Antibody Fv design against a Bacillaceae helix-turn-helix transcriptional regulator

The starting design was an antibody Fv that sat across the helices and connecting loops of a Bacillaceae helix-turn-helix transcriptional regulator. All structures and binding outcomes here came from prediction, and none was measured.

Target: MSYQKRDNLLKARKKRLLSQEEVASAIGIKRVFYNRIENGKSDPQLTIVKKLAVFFEESMDELFS

Starting design: VH: QVQLVQSGAEVKKPGSSVKVSCKASGGSSSYSITSWVRQAPGQGLEWMGWINPKFGNVNYAQKFQGRVIITADESSNTAYMELNSLKSEDTAVYYCAKWERRLVEIGGTYEVKIRDIWGQGTMVTVSS VL: DIVLTQTPLSLPVSLGDQASISCRSSQSLVNDNGFNGLHWYLQKPGQSPKLLIYKASYRASGVPDRFSGSGSGTDFTLKISRVEAEDLGVYFCSQTWKGLRRTFGAGTKLELK

Backbone model:
């Protein structure tokens, strides 16, 4: 079974010149966990999805589609 | 356009506490961290910690762990730094600061514009 | 914590000179995306610090292009191609690392001869 990277999440981060550490720290999670979310290896709880949407100022659907 | 306005100067006795406020005005939608940095007279810059005011998470410099409490009130756009058990060595100007990130689309690509915003500083004098 | 060592601590110049300031980190500052978490600030007398360069080589908004940053890993340089009077003051390098924790260098005073 192949995992699917979350390309829109990656794009949102990269275009802002942010590292995974910067995003993870800003929203209060570990970088390793953020890495797994971005690479499609973990499904985050809705609370984390909402924090990412707020942080990037983009919709949850846009980021996680 | 975003400004950080800090509370006024304070004179404190050793062993007491101080709480400095930092109010953001100008209505930015940026969800960046707010950092606290101090500068003793004639000395360099010393980072104390940061808070993300939107989410409430904090990180403290090891030197201040256990003595500093950084909080925020999102409804008033104000961050606070409380330093306990004051010593004469804590005499310094205390700054709040943040980076403002703006994403600008140029010709089908994106460019990040960053500037920093500093409060005016709050002098805290600790003397017996 | 990561120690930043700036050289020189004092840099006397004439207006129009090129100036070069060095910052050495006790460990590599290259993060998980290949960016260097090294930043440069200027503090003019009686003023708050102001960001000049972030992530080693990116100019902050409104910073003149006579300021440039370079370096990677542990060795970083700030250059001013032609010093103007408004550039005088103390330059600090600063780093951000794991947990967005920070330290600052001791500062380099750029002053007239």
């Amino acid at each position: 079974m192949s995992y699917q990277k979350r390309d829109n999440l990656l794009k949102a981060r990269k275009k802002r010149l942010l590292s995974q550490e910067e995003v993870a720290s800003a929203i209060g999670i570990k970088r390793v966990f953020y890495n797994r979310i971005e690479n499609g290896k973990s499904d985050p709880q809705l609370t984390i999805v909402k924090k990412l949407a707020v942080f990037f100022e983009e919709s949850m659907d846009e980021l996680f589609s | 356009q975003v400004q950080l306005v800090q509370s006024g100067a304070e004179v404190k006795k050793p062993g007491s506490s101080v709480k400095v406020s930092c109010k953001a005005s100008g209505g930015s939608s940026s969800y960046s961290i707010t950092s606290w940095v101090r500068q003793a007279p004639g000395q360099g810059l010393e980072w104390m910690g940061w808070i993300n005011p939107k989410f409430g998470n904090v990180n403290y410099a090891q030197k201040f762990q256990g003595r500093v409490i950084i909080t925020a009130d999102e409804s008033s756009n104000t961050a606070y730094m409380e330093l306990n058990s004051l010593k004469s060595e804590d005499t310094a100007v205390y700054y709040c600061a943040k980076w403002e990130r703006r994403l600008v689309e140029i010709g089908g690509t994106y460019e990040v514009k960053i500037r920093d915003i500093w409060g005016q500083g709050t002098m805290v004098t600790v003397s017996s | 914590d990561i120690v930043l060592t700036q050289t020189p601590l004092s840099l006397p110049v004439s207006l129009g000179d090129q100036a070069s300031i060095s910052c050495r980190s006790s460990q590599s500052l290259v993060n998980d995306n290949g960016f260097n978490g090294l930043h440069w600030y200027l503090q003019k007398p009686g003023q708050s610090p102001k960001l000049l360069i972030y992530k080693a080589s990116y100019r902050a908004s409104g910073v003149p292009d006579r300021f440039s940053g370079s370096g990677s890993g542990t060795d970083f340089t700030l250059k001013i191609s032609r010093v103007e009077a408004e550039d005088l003051g103390v330059y600090f390098c600063s780093q951000t690392w794991k947990g967005l924790r920070r330290t600052f260098g001791a500062g380099t005073k750029l002053e007239l001869k």

Residues are numbered sequentially along each chain. In CDR-H2, heavy Phe55 lay against target Ile27, Lys51, Val54 and Phe55, while heavy Asn52 and Asn57 hydrogen-bonded to the backbone of the helix carrying target Ala26. CDR-H3 covered target Lys15 to Leu18, and heavy Arg101 and light Lys55 both paired with target Glu22. Light Asp32, Gly99 and Leu100 lined target Gln20 to Ser25. Each variant was compared with the parent sequence, meaning the best design at that point.

1. Heavy S30H/N52M/N57M/R101H had a large negative predicted effect and was not kept. The variant could not be placed reliably on the target. Methionine cannot reproduce the hydrogen bonds from heavy Asn52 and Asn57 to the target backbone at Ser25 and Ala26, and heavy Arg101 had formed a salt bridge with target Glu22. Losing these polar anchors may have mattered, but no change was isolated.

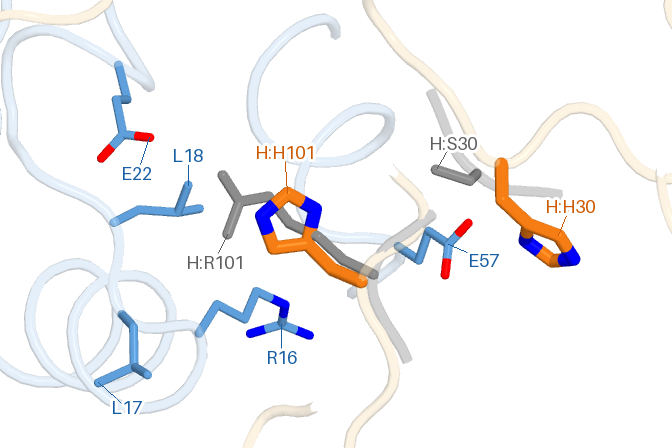
Heavy R101H and S30H overlaid on the parent pose near target Leu18, Glu22 and Glu57, with old side chains gray, new ones orange and target residues blue. Only one of the repeated predictions is pictured each time, with dashes for its possible hydrogen bonds; the text follows the consensus of the predictions, so the two can differ.

2. With heavy K54M/V112L and light L100Y, predicted binding was essentially unchanged, and the parent sequence stayed. Light Tyr100 reached target Ala26 and hydrogen-bonded to the backbone of target Glu22, but light Gly99 lost its bond to target Glu21. Heavy Met54 drew away from target Val54, while heavy Leu112 covered target Arg16 and Leu17 as valine had. Gains and losses may have cancelled.

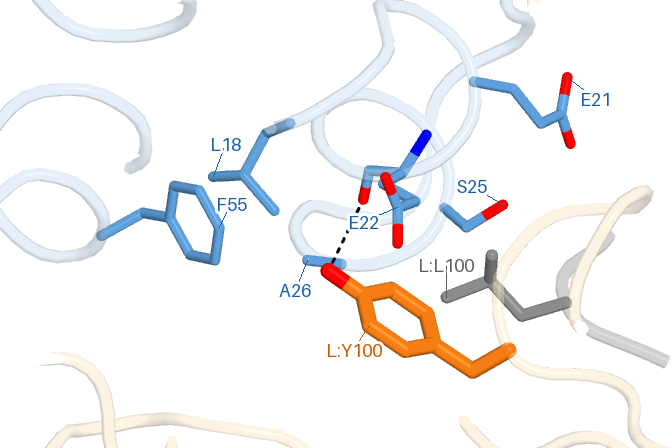
Light L100Y beside target Glu21, Glu22, Ser25 and Ala26.

3. Heavy R101L with light G37M/L100F improved the modelled interface and became the parent sequence. Light Phe100 extended leucine's coverage of target Glu22 and Ser25 to Ala26, and light Met37 reached target Glu22 from a CDR-L1 position that had made no steady contact. Heavy Leu101 gave up the Glu22 salt bridge and rested against target Arg16. Added nonpolar contact plausibly outweighed the lost ion pair, though the credit belonged to the set.

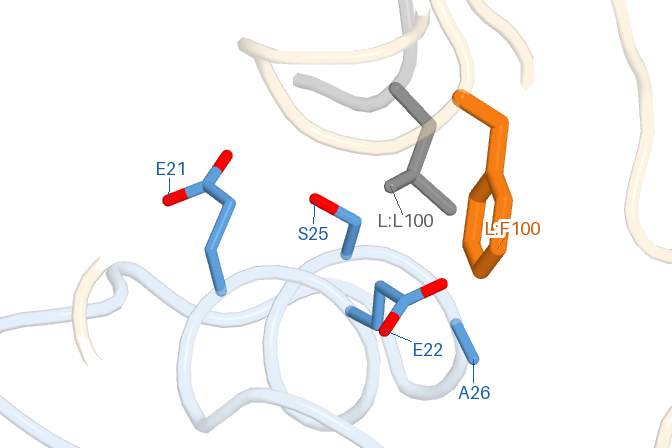
Light L100F with target Glu21, Glu22, Ser25 and Ala26.

4. The variant with heavy K54R and light F35Y/K98R/G99Y scored far below the parent sequence and was dropped. No dependable pose emerged. Most of the changes were conservative, but a bulky ring replaced light Gly99 in CDR-L3, whose backbone had bonded to target Glu21. Crowding there was a possible cause, unproven by this combination.

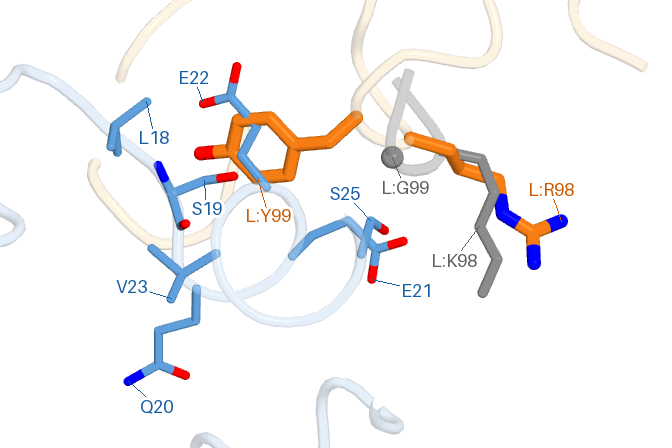
Light G99Y and K98R overlaid on the parent pose near target Leu18 to Val23 and Ser25.

5. Light F35L alone improved predicted binding and was carried forward. Leucine touched target Leu17 just as phenylalanine had, while neighbouring light Asn33 traded hydrogen bonds with target Arg13 and the Leu18 backbone for one with the Leu17 backbone. The smaller side chain may have let CDR-L1 settle more comfortably against this target loop, although the contacts did not clearly explain the gain.

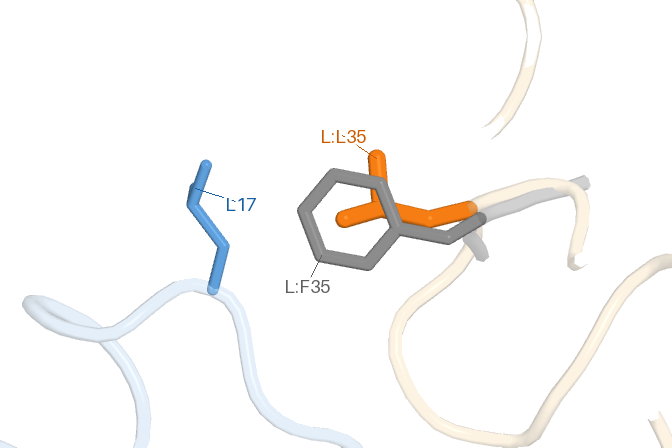
Light F35L next to target Leu17.

6. For heavy N52F, the predicted effect was negative, so asparagine stayed. The new ring met target Ala26 and Phe55 but could not hydrogen-bond to the Ala26 backbone. Carbonyls near the end of a helix often lack partners within it, so a small polar donor probably suited this spot better than extra hydrophobic surface.

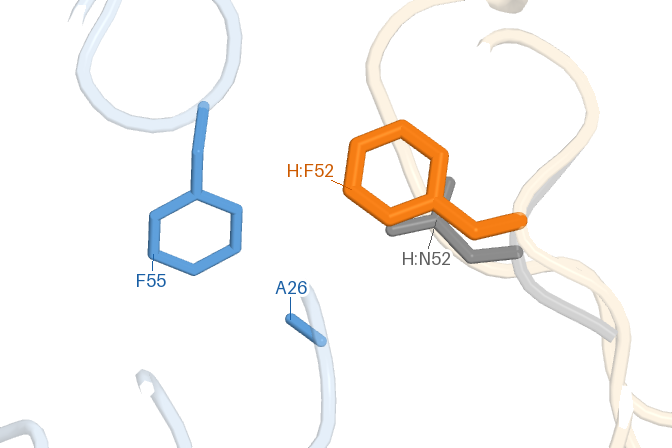
Heavy N52F with target Ala26 and Phe55.

7. Light D32E reduced predicted binding and was set aside. Aspartate had bonded to the backbone of target Gln20 and Glu21 at the start of their helix. The longer glutamate gained a salt bridge with target Arg13 but kept only the Gln20 bond, and light Asn33 lost its contacts with target Leu17 to Ser19. Aspartate's short reach appeared better suited to capping the helix.

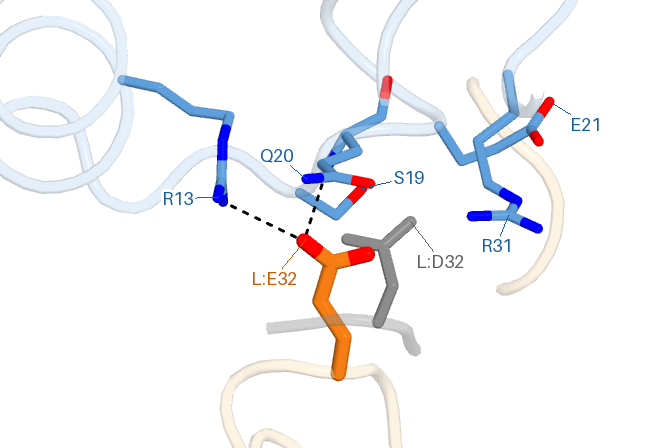
Light D32E among target Arg13, Ser19, Gln20, Glu21 and Arg31.

8. Heavy Y31F scored about level with the parent sequence and was not adopted. This CDR-H1 ring stayed against target Phe55, exchanging contact with target Leu18 for Ala26. Heavy Leu101 picked up Leu18 and heavy Ile33 let go of Ala26, so coverage was mostly redistributed. The tyrosine hydroxyl seemed dispensable.

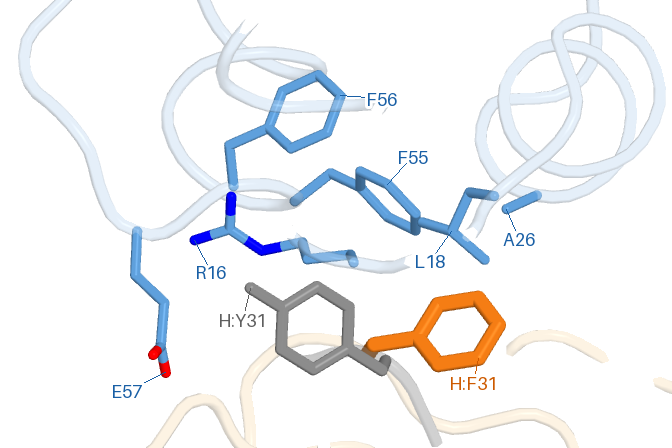
Heavy Y31F near target Leu18, Ala26 and Phe55.

9. Heavy Y110R left predicted binding about the same, and tyrosine was retained. It had only grazed target Lys15, and arginine put a like charge near that residue without evident cost. This CDR-H3 position probably lay at the exposed rim, where water screens charges and long side chains can turn away.

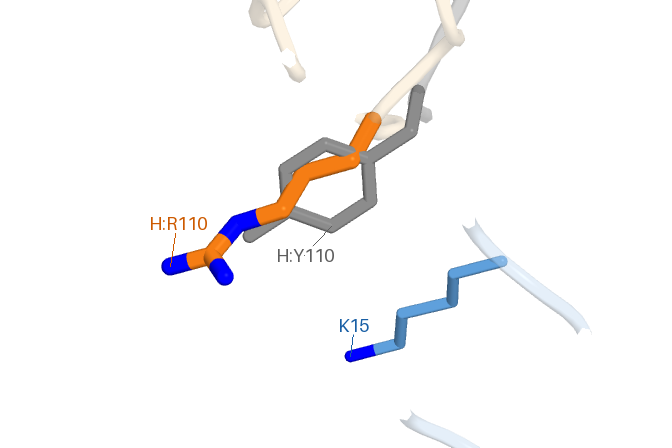
Heavy Y110R beside target Lys15.

10. With light G99T, the modelled interface deteriorated sharply, and the change was rejected. Threonine touched target Glu21, but the backbone hydrogen bond that glycine had made to it was gone. Light Asp32 also lost its bonds to the backbone of target Gln20 and Glu21. Even a modest side chain here seemed to disturb both light-chain loops at the start of that helix.

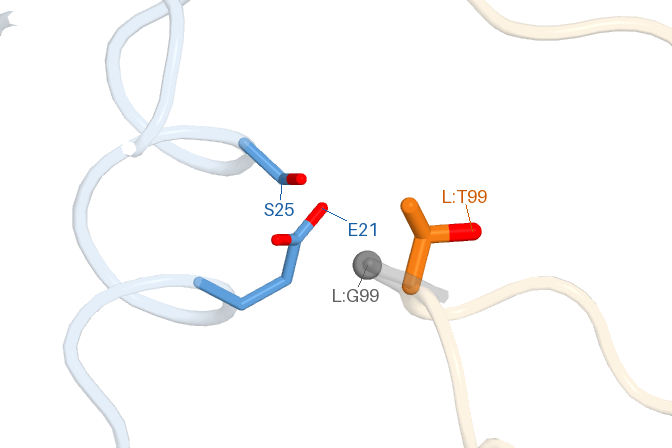
Light G99T with target Glu21 and Ser25.

11. Heavy N52F/Y110E with light N33D scored below the parent sequence and was not kept. Heavy Glu110 formed a salt bridge with target Lys15, and light Asp33 left target Leu17 to Ser19 to pair with Arg13 and Lys14. Meanwhile heavy Phe52 again forfeited the backbone bond to target Ala26, and light Asp32 lost its bond to target Gln20. The new ion pairs did not rescue the variant, but since N52F had been unfavorable alone, neither acidic change could be blamed.

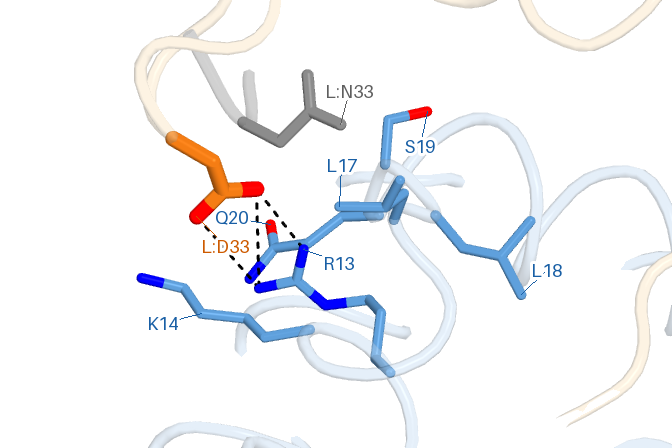
Light N33D near target Arg13, Lys14 and Leu17 to Gln20.

12. The predicted effect of heavy Y31R/F55H with light F100S was strongly negative, and the parent sequence stood. The variant had no trustworthy pose. Heavy Tyr31 had covered target Leu18 and Phe55, heavy Phe55 the patch around target Ile27 and Val54, and light Phe100 the helix face at target Ala26. Making all these positions more polar probably stripped away too much hydrophobic contact.

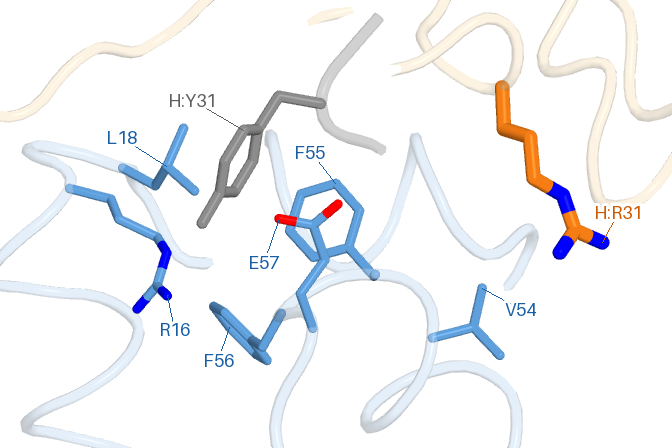
Heavy Y31R overlaid on the parent pose near target Leu18, Val54, Phe55 and Glu57.

13. Heavy S29G/Y110R with light Y58R/F100N greatly reduced predicted binding and was discarded. Its placement was too uncertain to show new contacts. Heavy Ser29 had been marginal and Y110R neutral alone, which pointed toward the lost rings: light Tyr58 on target Leu17 and light Phe100 on target Glu22, Ser25 and Ala26. Their effects could not be separated.

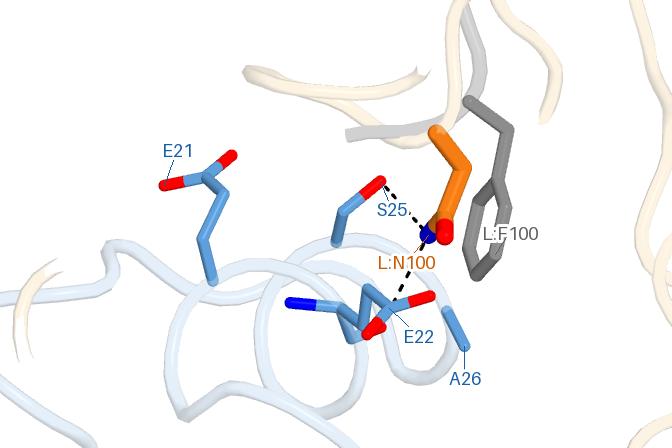
Light F100N with target Glu21, Glu22, Ser25 and Ala26.

14. Light G99L scored far below the parent sequence, so glycine remained. Leucine merely brushed target Glu21 and Ser25, and the backbone bond to Glu21 disappeared. Light Asp32 and Asn33 also lost bonds to the target backbone at Glu21 and Leu17, respectively. Together with the threonine result, this suggested that the site needed glycine's lack of bulk or its backbone flexibility.

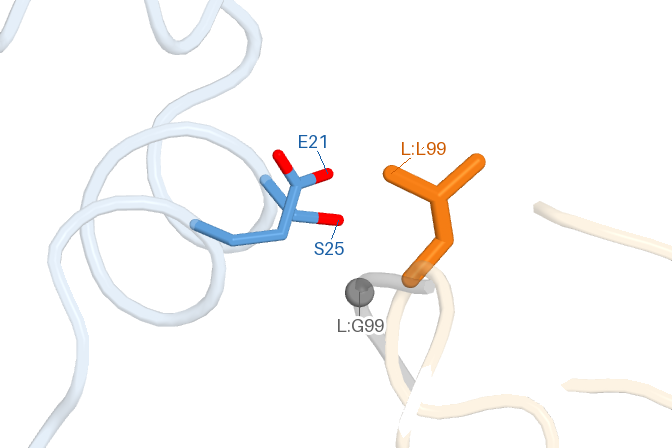
Light G99L with target Glu21 and Ser25.

15. Heavy N52S/F55T/L103P made the modelled interface deteriorate markedly and was not carried forward. Heavy Ser52 preserved the bond to target Ala26, and heavy Pro103 still met target Lys15 and Arg16. Heavy Thr55 bonded to the Ala26 backbone and kept target Lys51, but no longer covered Ile27 or Val54, while heavy Asn57 lost its Ala26 bond. The uncovered hydrophobic patch was a likely cause, though proline could also have strained CDR-H3.

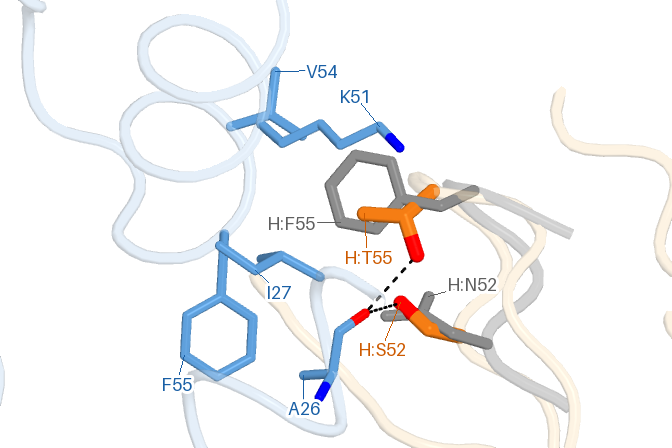
Heavy F55T and N52S near target Ala26, Ile27, Lys51, Val54 and Phe55.

16. For heavy Y31I/F55L with light N33D/M37Y, the predicted effect was positive, and this variant became the parent sequence. Heavy Leu55 kept target Ile27, Lys51 and Val54 covered, and heavy Ile31 held target Phe55, so neither contact required a ring. Light Tyr37 replaced methionine's faint contact with hydrogen bonds to target Glu22 and the Ser19 backbone, while light Asp33 rested on Ser19. Heavy Lys54 gained a salt bridge with target Glu57, and heavy Trp99 and Leu101 closed on target Leu18, although light Leu35 and Tyr58 drew back from target Leu17. Light Tyr37 was a plausible contributor but was never tested alone.

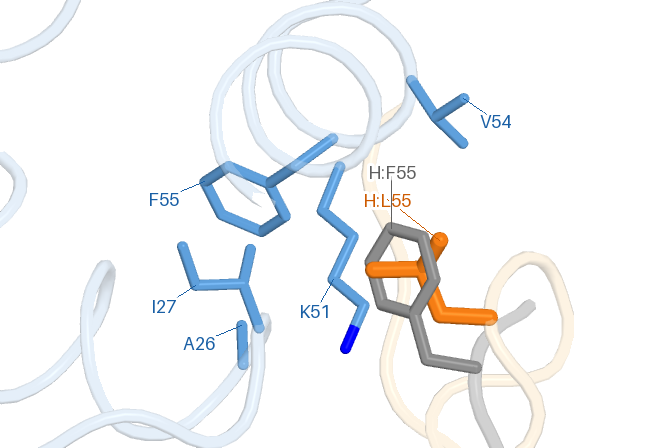
Heavy F55L with target Ala26, Ile27, Lys51, Val54 and Phe55.

17. Predicted binding was reduced by heavy S30F/L101K/L103Q, which was not adopted. Heavy Lys101 restored a salt bridge to target Glu22 but left target Arg16, and heavy Gln103 kept only a glancing contact with target Lys15. Heavy Phe30 reached Arg16 at the cost of serine's backbone bond to target Glu57, and heavy Trp99 lost target Leu18. The result was consistent with CDR-H3 favoring nonpolar contact along the carbon stems of target Lys15 and Arg16.

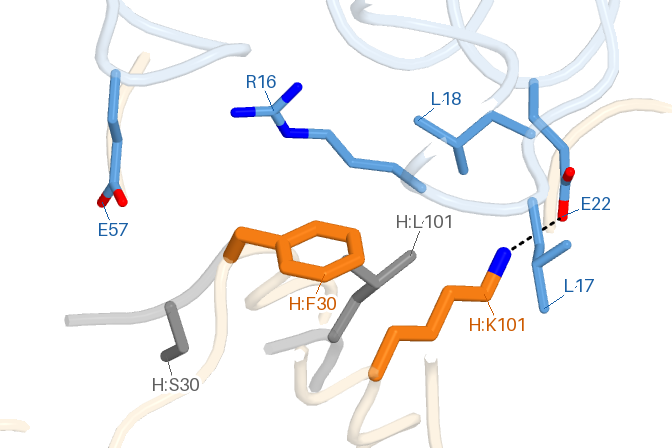
Heavy L101K and S30F near target Arg16, Leu18, Glu22 and Glu57.

18. Heavy L55S/V112L with light Y58R had a large negative predicted effect, leaving the parent sequence in place. Heavy Leu112 kept valine's contacts with target Arg16 and Leu17, and light Arg58 lay against Leu17. Heavy Ser55, however, abandoned target Ile27, Lys51 and Val54, and heavy Asn57 again lost its bond to target Ala26. The resemblance to the Thr55 variant made heavy position 55 the leading suspect, without isolating it.

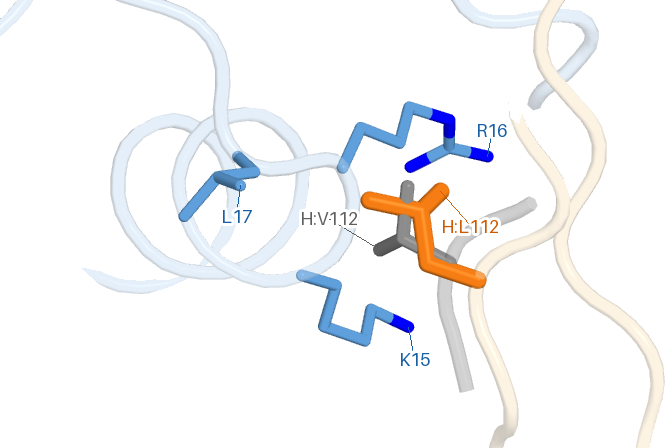
Heavy V112L with target Lys15, Arg16 and Leu17.

The best design overall was variant 16, which scored far above the start and had a confidently predicted interface. It carried heavy Y31I/F55L/R101L and light N33D/F35L/G37Y/L100F.

Final design: VH: QVQLVQSGAEVKKPGSSVKVSCKASGGSSSISITSWVRQAPGQGLEWMGWINPKLGNVNYAQKFQGRVIITADESSNTAYMELNSLKSEDTAVYYCAKWELRLVEIGGTYEVKIRDIWGQGTMVTVSS VL: DIVLTQTPLSLPVSLGDQASISCRSSQSLVNDDGLNYLHWYLQKPGQSPKLLIYKASYRASGVPDRFSGSGSGTDFTLKISRVEAEDLGVYFCSQTWKGFRRTFGAGTKLELK

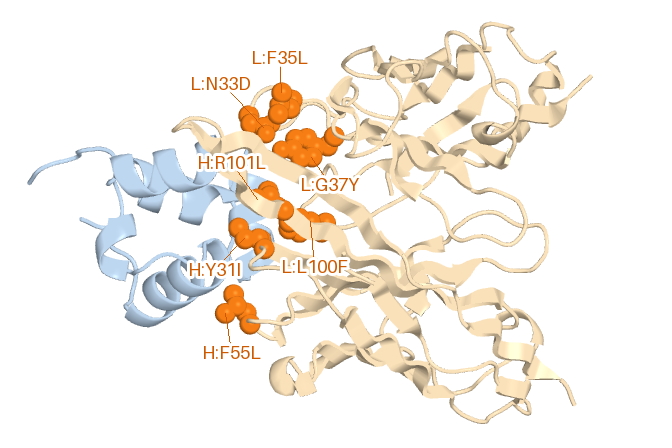
The final complex, with the target pale blue, the binder pale orange and side chains that differ from the start as orange spheres.

The predictions favored hydrophobic coverage held in place by short polar contacts. On the heavy chain, that meant leucine or phenylalanine at 55 against target Ile27, Lys51 and Val54, a nonpolar residue at 31 against target Phe55, and leucines at 101 and 103 along target Lys15, Arg16 and Leu18. On the light chain, it meant phenylalanine at 100 over target Glu22 and Ala26, and leucine over phenylalanine at 35. Much of this evidence came from combined changes.

Among polar contacts, single changes supported keeping heavy Asn52 on the target Ala26 backbone, and light Asp32 and Gly99 where the target helix begins at Gln20 and Glu21. The best design also used heavy Asn57 on the target backbone at Ser25 and Ala26, and light Tyr37 and Lys55 on target Glu22. The predictions disfavored replacing light Gly99, lengthening light Asp32 or putting a ring at heavy 52, and every variant with a small or polar residue at heavy 55 or light 100 scored far lower. New salt bridges did not compensate when backbone hydrogen bonds or hydrophobic coverage were lost.